An antibody Fv against a Vibrio helix-turn-helix regulator

An arginine sits on a helix of this target, a helix-turn-helix transcriptional regulator from Vibrio parahaemolyticus, offering both a positive charge and a long flank to lean on. Around it lie leucines, lysines and acidic residues. All structures and shifts in binding described here come from computation, not experiment.

The target: MELSKPTKLLATGKVLELLGVSRSSLDKLGQDGKFPKPLRVVKNRNSWPDSEVRMMILVFSSDASDDVIKSKVKEIEEARKGLI

The starting Fv: VH: DVQLQESGPSLVKPSQTLSLTCSVTGDSITSDDWSWIRKFPGNRLEYMGYVFESGSAYYNPSLKSRISITRDTSKNQYYLDLNSVTTEDTATYYCANDELAYWGQGTLVTVSA VL: DIVLTQSPATLSVTPGNSVSLSCRASQSVYVFLHWYQQKSHESPRLLIKFAKMLESGIPSRFSGSGSGTDFTLSINSVETEDFGMYFCQQDQLLPYTFGGGTKLEIK

Here is the predicted structure of the unmutated complex.
Amino acid sequence: MELSKPTKLLATGKVLELLGVSRSSLDKLGQDGKFPKPLRVVKNRNSWPDSEVRMMILVFSSDASDDVIKSKVKEIEEARKGLI
Amino acid sequence: DVQLQESGPSLVKPSQTLSLTCSVTGDSITSDDWSWIRKFPGNRLEYMGYVFESGSAYYNPSLKSRISITRDTSKNQYYLDLNSVTTEDTATYYCANDELAYWGQGTLVTVSA
Amino acid sequence: DIVLTQSPATLSVTPGNSVSLSCRASQSVYVFLHWYQQKSHESPRLLIKFAKMLESGIPSRFSGSGSGTDFTLSINSVETEDFGMYFCQQDQLLPYTFGGGTKLEIK
């Protein structure tokens, strides 16, 4: 999937709105390795790149198995490290 | 609880600059990106562009040389300026948030001599 | 630009019947296709996001399906308040684009 706009960081509230889930559900997804861990760009504020959230929306919409979801999350988190 | 409201002139002469304001209440404009969309007679919708949280903007290439979108965080407002208008710019103009889930009521701007 | 083609342009229906509206994209937008309703003298109202996710507060008689290039909005048992314009919109690729709309009118 190609992204159509510059990457921006989304706060928790925006992510909940886009995914249509509760805070507890998002926390559970993260605990289970089914959603990328947040970035801590600002003290006490979780954020996620918009591109990663949209990728997860695509993955969730595809009826992917838990194994596929967890693998995509690992791929996303590894991509963060590979930016040199 | 987020509300948007457009304001500005309803009539603009050809070659002038169309200037509109979007007032946002219920949230800070620094918490989202904010868009302008217009609807021409005949129900054709056009995405015009948006302003980032940082104050930078994206413009539809079809409008690139004529459009400016800016913001004033102290007033919780953002703005559309469209230069050198023609009668083909007659449309209802809407402000909206990034994912186009919250829209203003729209304002009809007529470009006429 | 990604072109969204909506069909039919006008759909006449008796209240109580069900309808389906089509949106076809000129290239894949994956699931990044959204549906809006616009009644006379109102702003657009988001109905369905990401092809099939019902927006909060929207009646369950609305549903969306499809992915890639072919998308459908379905209204089960149309009610009188459903008459108006329906637009699809994609946000996969800038500039975002809208379909030409389908007018749903009373038969």

Numbering runs sequentially along each chain, without an antibody scheme. Binder residues carry VH or VL, and the rest are the target's. Each mutant is built on and compared with the reference, the best design so far.

We begin with glutamine in place of VH Glu99, a CDR-H3 residue that forms a salt bridge with Lys14 and touches Leu18. Predicted binding is about the same, and the reference stands. Glutamine keeps the Leu18 contact, while VL Leu94 gains a backbone hydrogen bond to Ser4. The lost salt bridge seems dispensable.

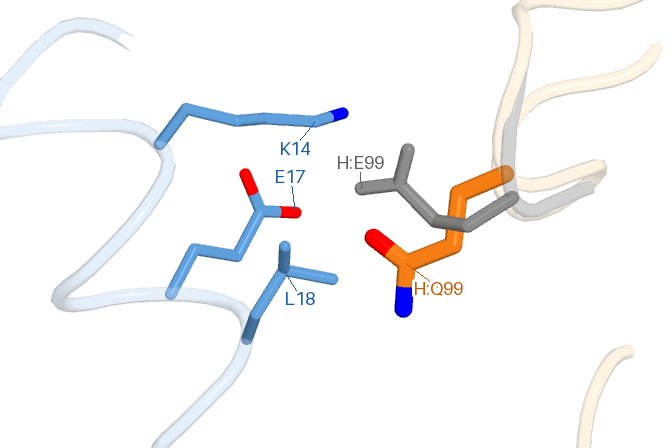
VH Glu99 to glutamine near Lys14, Glu17 and Leu18, with the old side chain gray, the new one orange and target residues blue. Dashes in these pictures mark polar contacts in a single prediction; a bond that most other predictions lack is treated as absent in the text.

In CDR-L1, isoleucine goes in place of VL Val31, which rests against Leu58 and Ser61. Predicted binding is far weaker, and no reliable pose emerges. There may be no room for the extra carbon.

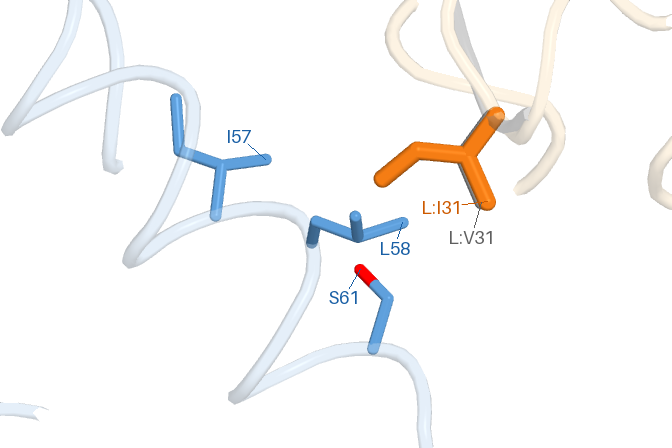
VL Val31 to isoleucine, with Ile57, Leu58 and Ser61.

One mutant pairs aspartate in place of VH Glu99 with proline in place of VL Asp91. The latter, in CDR-L3, holds Arg54 through a salt bridge and a backbone hydrogen bond. The pair is computed to be highly unfavorable, leaving the pose uncertain. Proline removes a charge and constrains the loop, and aspartate shortens the reach toward Lys14, so either could contribute.

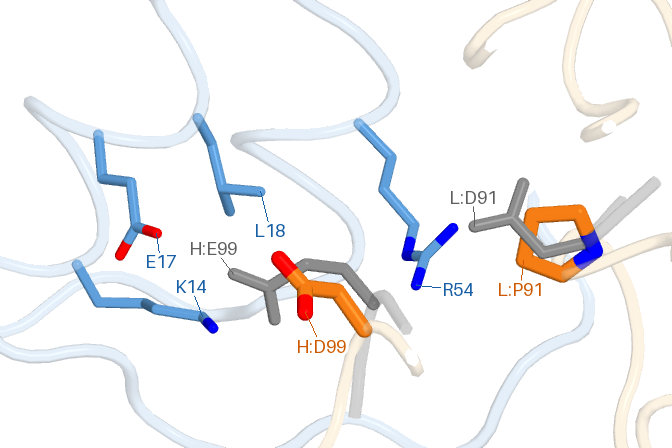
VH Glu99 to aspartate and VL Asp91 to proline, with Lys14, Glu17, Leu18 and Arg54.

Serine in place of both VH Glu99 and VL Asp91 tests the same partners of Lys14 and Arg54. Predicted binding is again much weaker, with no dependable pose. Since glutamine shows that VH 99 can give up its charge, suspicion falls on losing VL Asp91, though that change is not isolated.

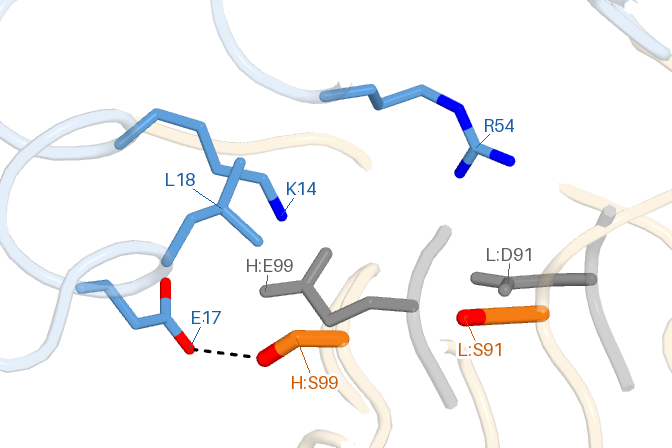
VH Glu99 and VL Asp91 to serine, with Lys14, Glu17, Leu18 and Arg54.

Next comes tyrosine in place of VH Glu99, the neighbor of Lys14 and Leu18. Predicted binding is stronger, and this becomes the reference. The ring lies against both residues, and the tyrosine hydrogen-bonds to Asp50. Covering nonpolar surface while reaching a polar partner is probably worth more here than the salt bridge.

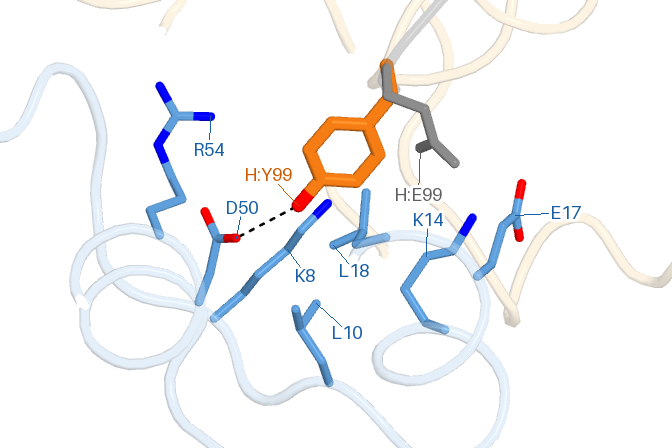
VH Glu99 to tyrosine, with Lys14, Leu18, Asp50 and surrounding target residues.

In CDR-L2, valine goes in place of VL Phe50, whose ring meets Leu18 and Ile57. The change is computed to be very unfavorable. Valine touches only Ile57, apparently too short to span the hydrophobic patch.

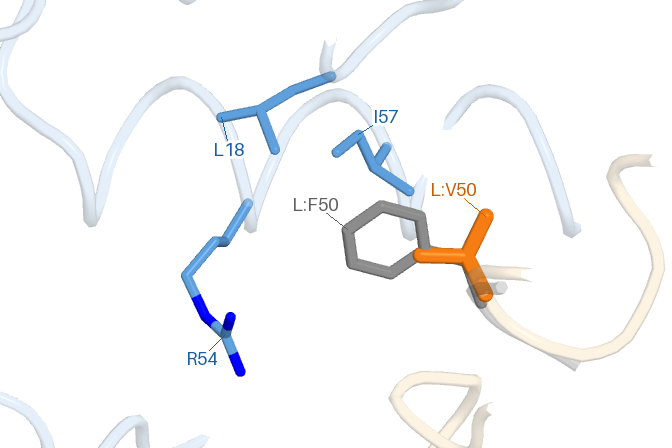
VL Phe50 to valine, with Leu18, Arg54 and Ile57.

Leucine in place of VL Phe32 replaces a CDR-L1 ring that starts out against Met1 and Arg54. Predicted binding is far weaker, and the complex cannot be placed with confidence. A flat ring likely suits the arginine better than a branched chain does.

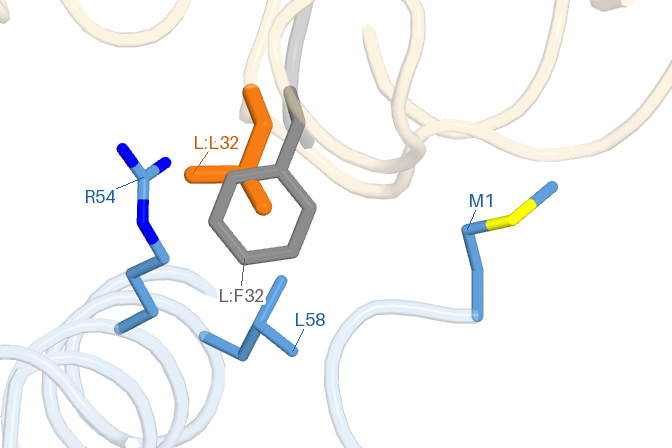
VL Phe32 to leucine, with Met1, Arg54 and Leu58.

Another mutant has asparagine in place of both VH Tyr99, which contacts Lys14, Leu18 and Asp50, and VL Tyr96, which grazes Lys5 from CDR-L3. Together they are computed to be strongly unfavorable, and no clear pose results. Both positions lose aromatic bulk, so the cost cannot be assigned to either.

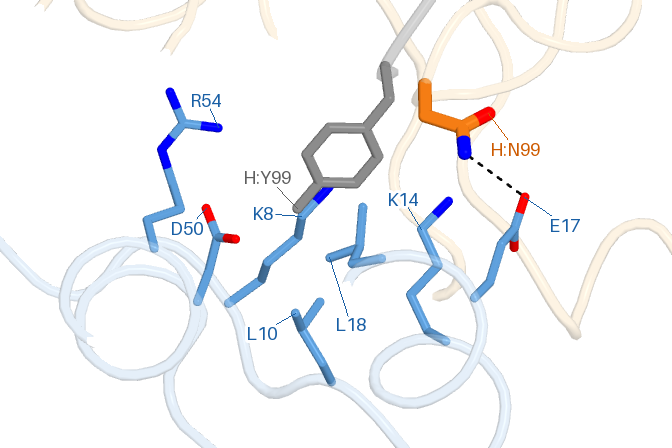
VH Tyr99 to asparagine, with Lys14, Leu18, Asp50 and nearby target residues.

In the framework, arginine goes in place of VL Lys49, which hydrogen-bonds to the backbone of Glu17. Predicted binding hardly moves, so lysine stays. Arginine lies against Glu17 and forms a salt bridge with it, seemingly an even trade for the hydrogen bond.

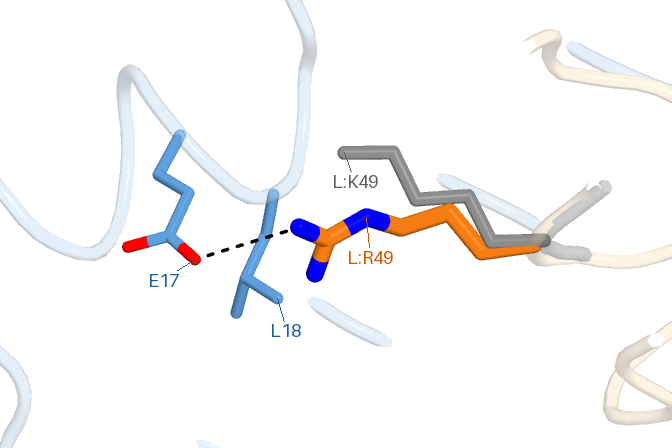
VL Lys49 to arginine, with Glu17 and Leu18.

Glutamine in place of VH Phe52, which touches Pro6 from CDR-H2, arrives with aspartate in place of VH Ala101, a CDR-H3 residue with no lasting target contact. The combination is computed to be favorable and becomes the reference. Glutamine only brushes Pro6. Aspartate forms a salt bridge with Lys14, while VH Asp32 loses its own and VL Lys52 leaves Ser61. The new bridge may help, despite VH Asp101 sitting near the like-charged Glu17 and VH Asp98 near Asp50, but neither change is tested alone.

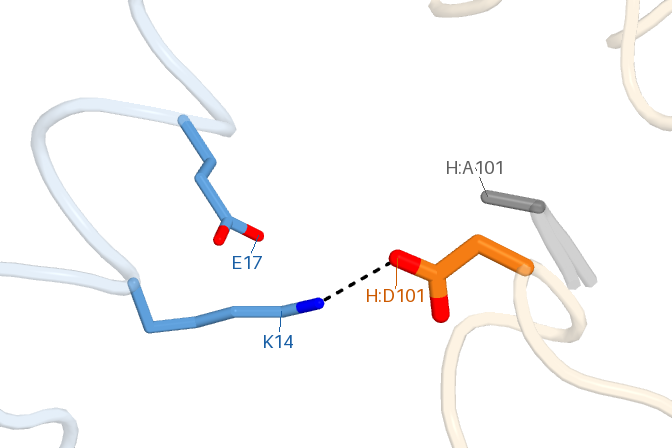
VH Ala101 to aspartate, with Lys14 and Glu17.

Then come asparagine in place of VH Asp33 and threonine in place of VH Tyr102. In the reference, the CDR-H1 aspartate forms a salt bridge with Lys5 and touches Lys8, while the CDR-H3 tyrosine has no consistent contact. This mutant has stronger predicted binding and takes over as the reference. Asparagine just grazes the lysines, threonine makes no regular contact, and VL Glu55 now lies near Glu17, another acid. These contacts do not explain the gain.

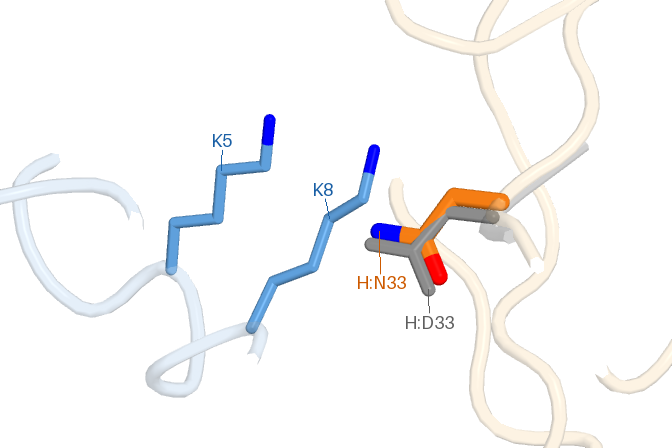
VH Asp33 to asparagine, with Lys5 and Lys8.

Histidine in place of VL Phe50 puts a different ring against Leu18 and Ile57. Predicted binding is much weaker. Both contacts persist, although VH Tyr99 slips off Lys14. Taken with valine, this suggests the patch needs a side chain that is both large and nonpolar.

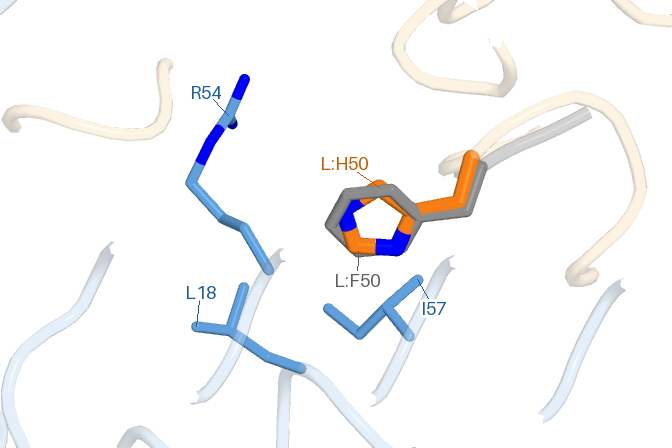
VL Phe50 to histidine, with Leu18, Arg54 and Ile57.

Isoleucine in place of VL Tyr30 alters a CDR-L1 contact with Leu58. It is computed to be very unfavorable. Isoleucine still touches Leu58, so the contacts offer little explanation, though a broad ring may cover it better.

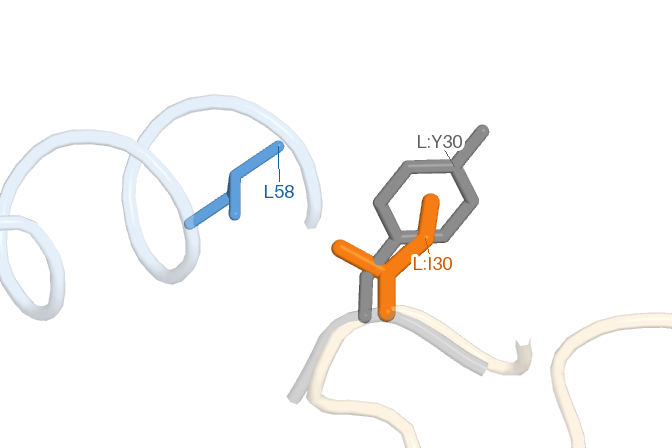
VL Tyr30 to isoleucine, with Leu58.

With aspartate in place of VL Phe32, an acid replaces the ring beside Arg54. Predicted binding is far weaker. A salt bridge to Arg54 does form, and VL Phe50 and VL Tyr96 pick up packing against Arg54 and Lys5, respectively. However, VL Asp91 loses its backbone hydrogen bond to Arg54, and VH Asp98 its bridge to Lys5. As with leucine, the missing aromatic face is the likely problem.

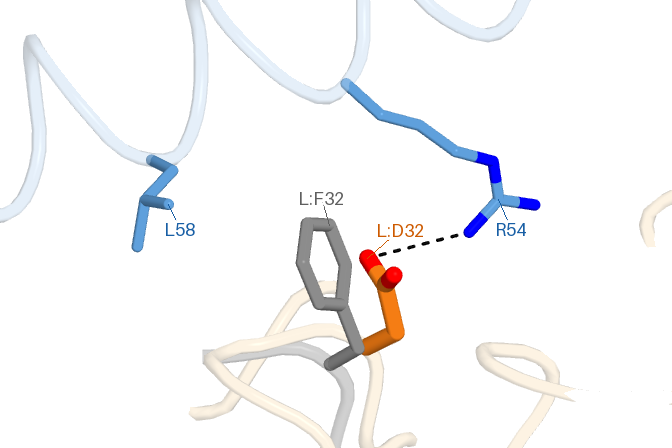
VL Phe32 to aspartate, with Arg54 and Leu58.

Phenylalanine in place of VH Tyr99 removes the hydroxyl from a residue that touches Lys14 and Leu18 and hydrogen-bonds to Asp50. The result is weaker predicted binding. Only the Leu18 contact survives, and VL Asp91 loses its backbone hydrogen bond to Arg54. The hydroxyl probably anchors the ring.

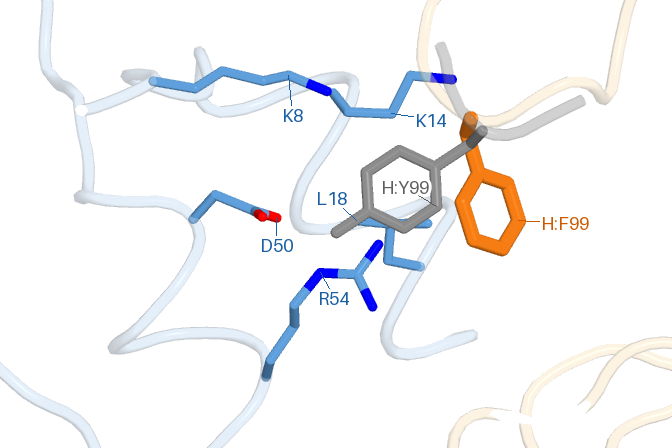
VH Tyr99 to phenylalanine, with Lys8, Lys14, Leu18, Asp50 and Arg54.

Within CDR-H3, glycine in place of VH Asn97, which skims Lys14, accompanies glutamate in place of VH Asp98, the salt-bridge partner of Lys5 and Lys8. The pair is computed to be highly unfavorable. Glutamate keeps both bridges, and glycine makes no lasting contact. A looser loop or the longer acid could be responsible, but the contacts cannot settle it.

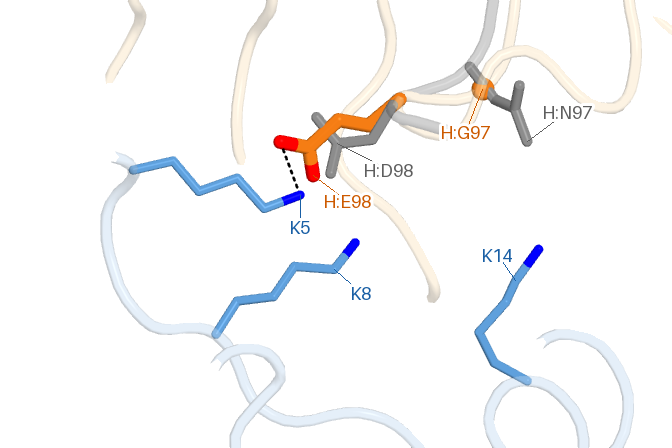
VH Asn97 to glycine and VH Asp98 to glutamate, with Lys5, Lys8 and Lys14.

The best design carries VH Asn33, Gln52, Tyr99, Asp101 and Thr102, with VL unchanged. Its predicted binding is far stronger than the starting Fv's, and its interface is modelled with confidence.

Its sequences: VH: DVQLQESGPSLVKPSQTLSLTCSVTGDSITSDNWSWIRKFPGNRLEYMGYVQESGSAYYNPSLKSRISITRDTSKNQYYLDLNSVTTEDTATYYCANDYLDTWGQGTLVTVSA VL: DIVLTQSPATLSVTPGNSVSLSCRASQSVYVFLHWYQQKSHESPRLLIKFAKMLESGIPSRFSGSGSGTDFTLSINSVETEDFGMYFCQQDQLLPYTFGGGTKLEIK

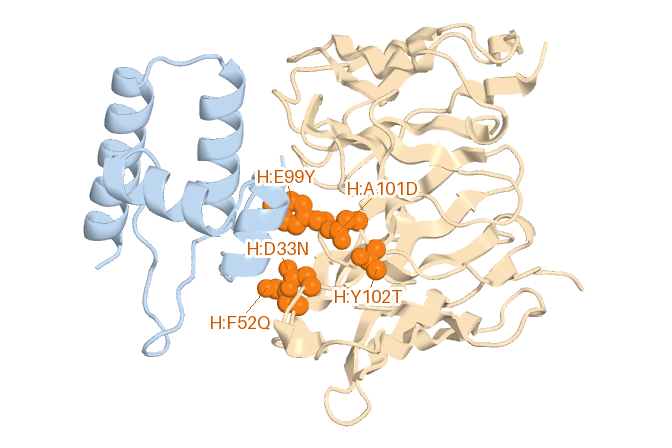
The final complex, with the target pale blue, the binder pale orange and side chains that differ from the start as orange spheres.

For this target, the predictions favor aromatic rings along the helices: phenylalanine at VL 50 over Leu18 and Ile57, phenylalanine at VL 32 against Arg54, and tyrosine at VL 30 on Leu58, beside a compact valine at VL 31. At VH 99 they favor tyrosine, which packs against Lys14 and Leu18 and hydrogen-bonds to Asp50. Lysine or arginine serves at VL 49, near Glu17.

Acids complete the modelled interface, with VL Asp91 meeting Arg54, VH Asp98 meeting Lys5 and Lys8, VH Asp32 meeting Lys8, and VH Asp101 meeting Lys14, though none is tested alone. The predictions argue against shrinking the VL rings or making them polar, enlarging VL Val31, and assuming that a new salt bridge will repay lost packing.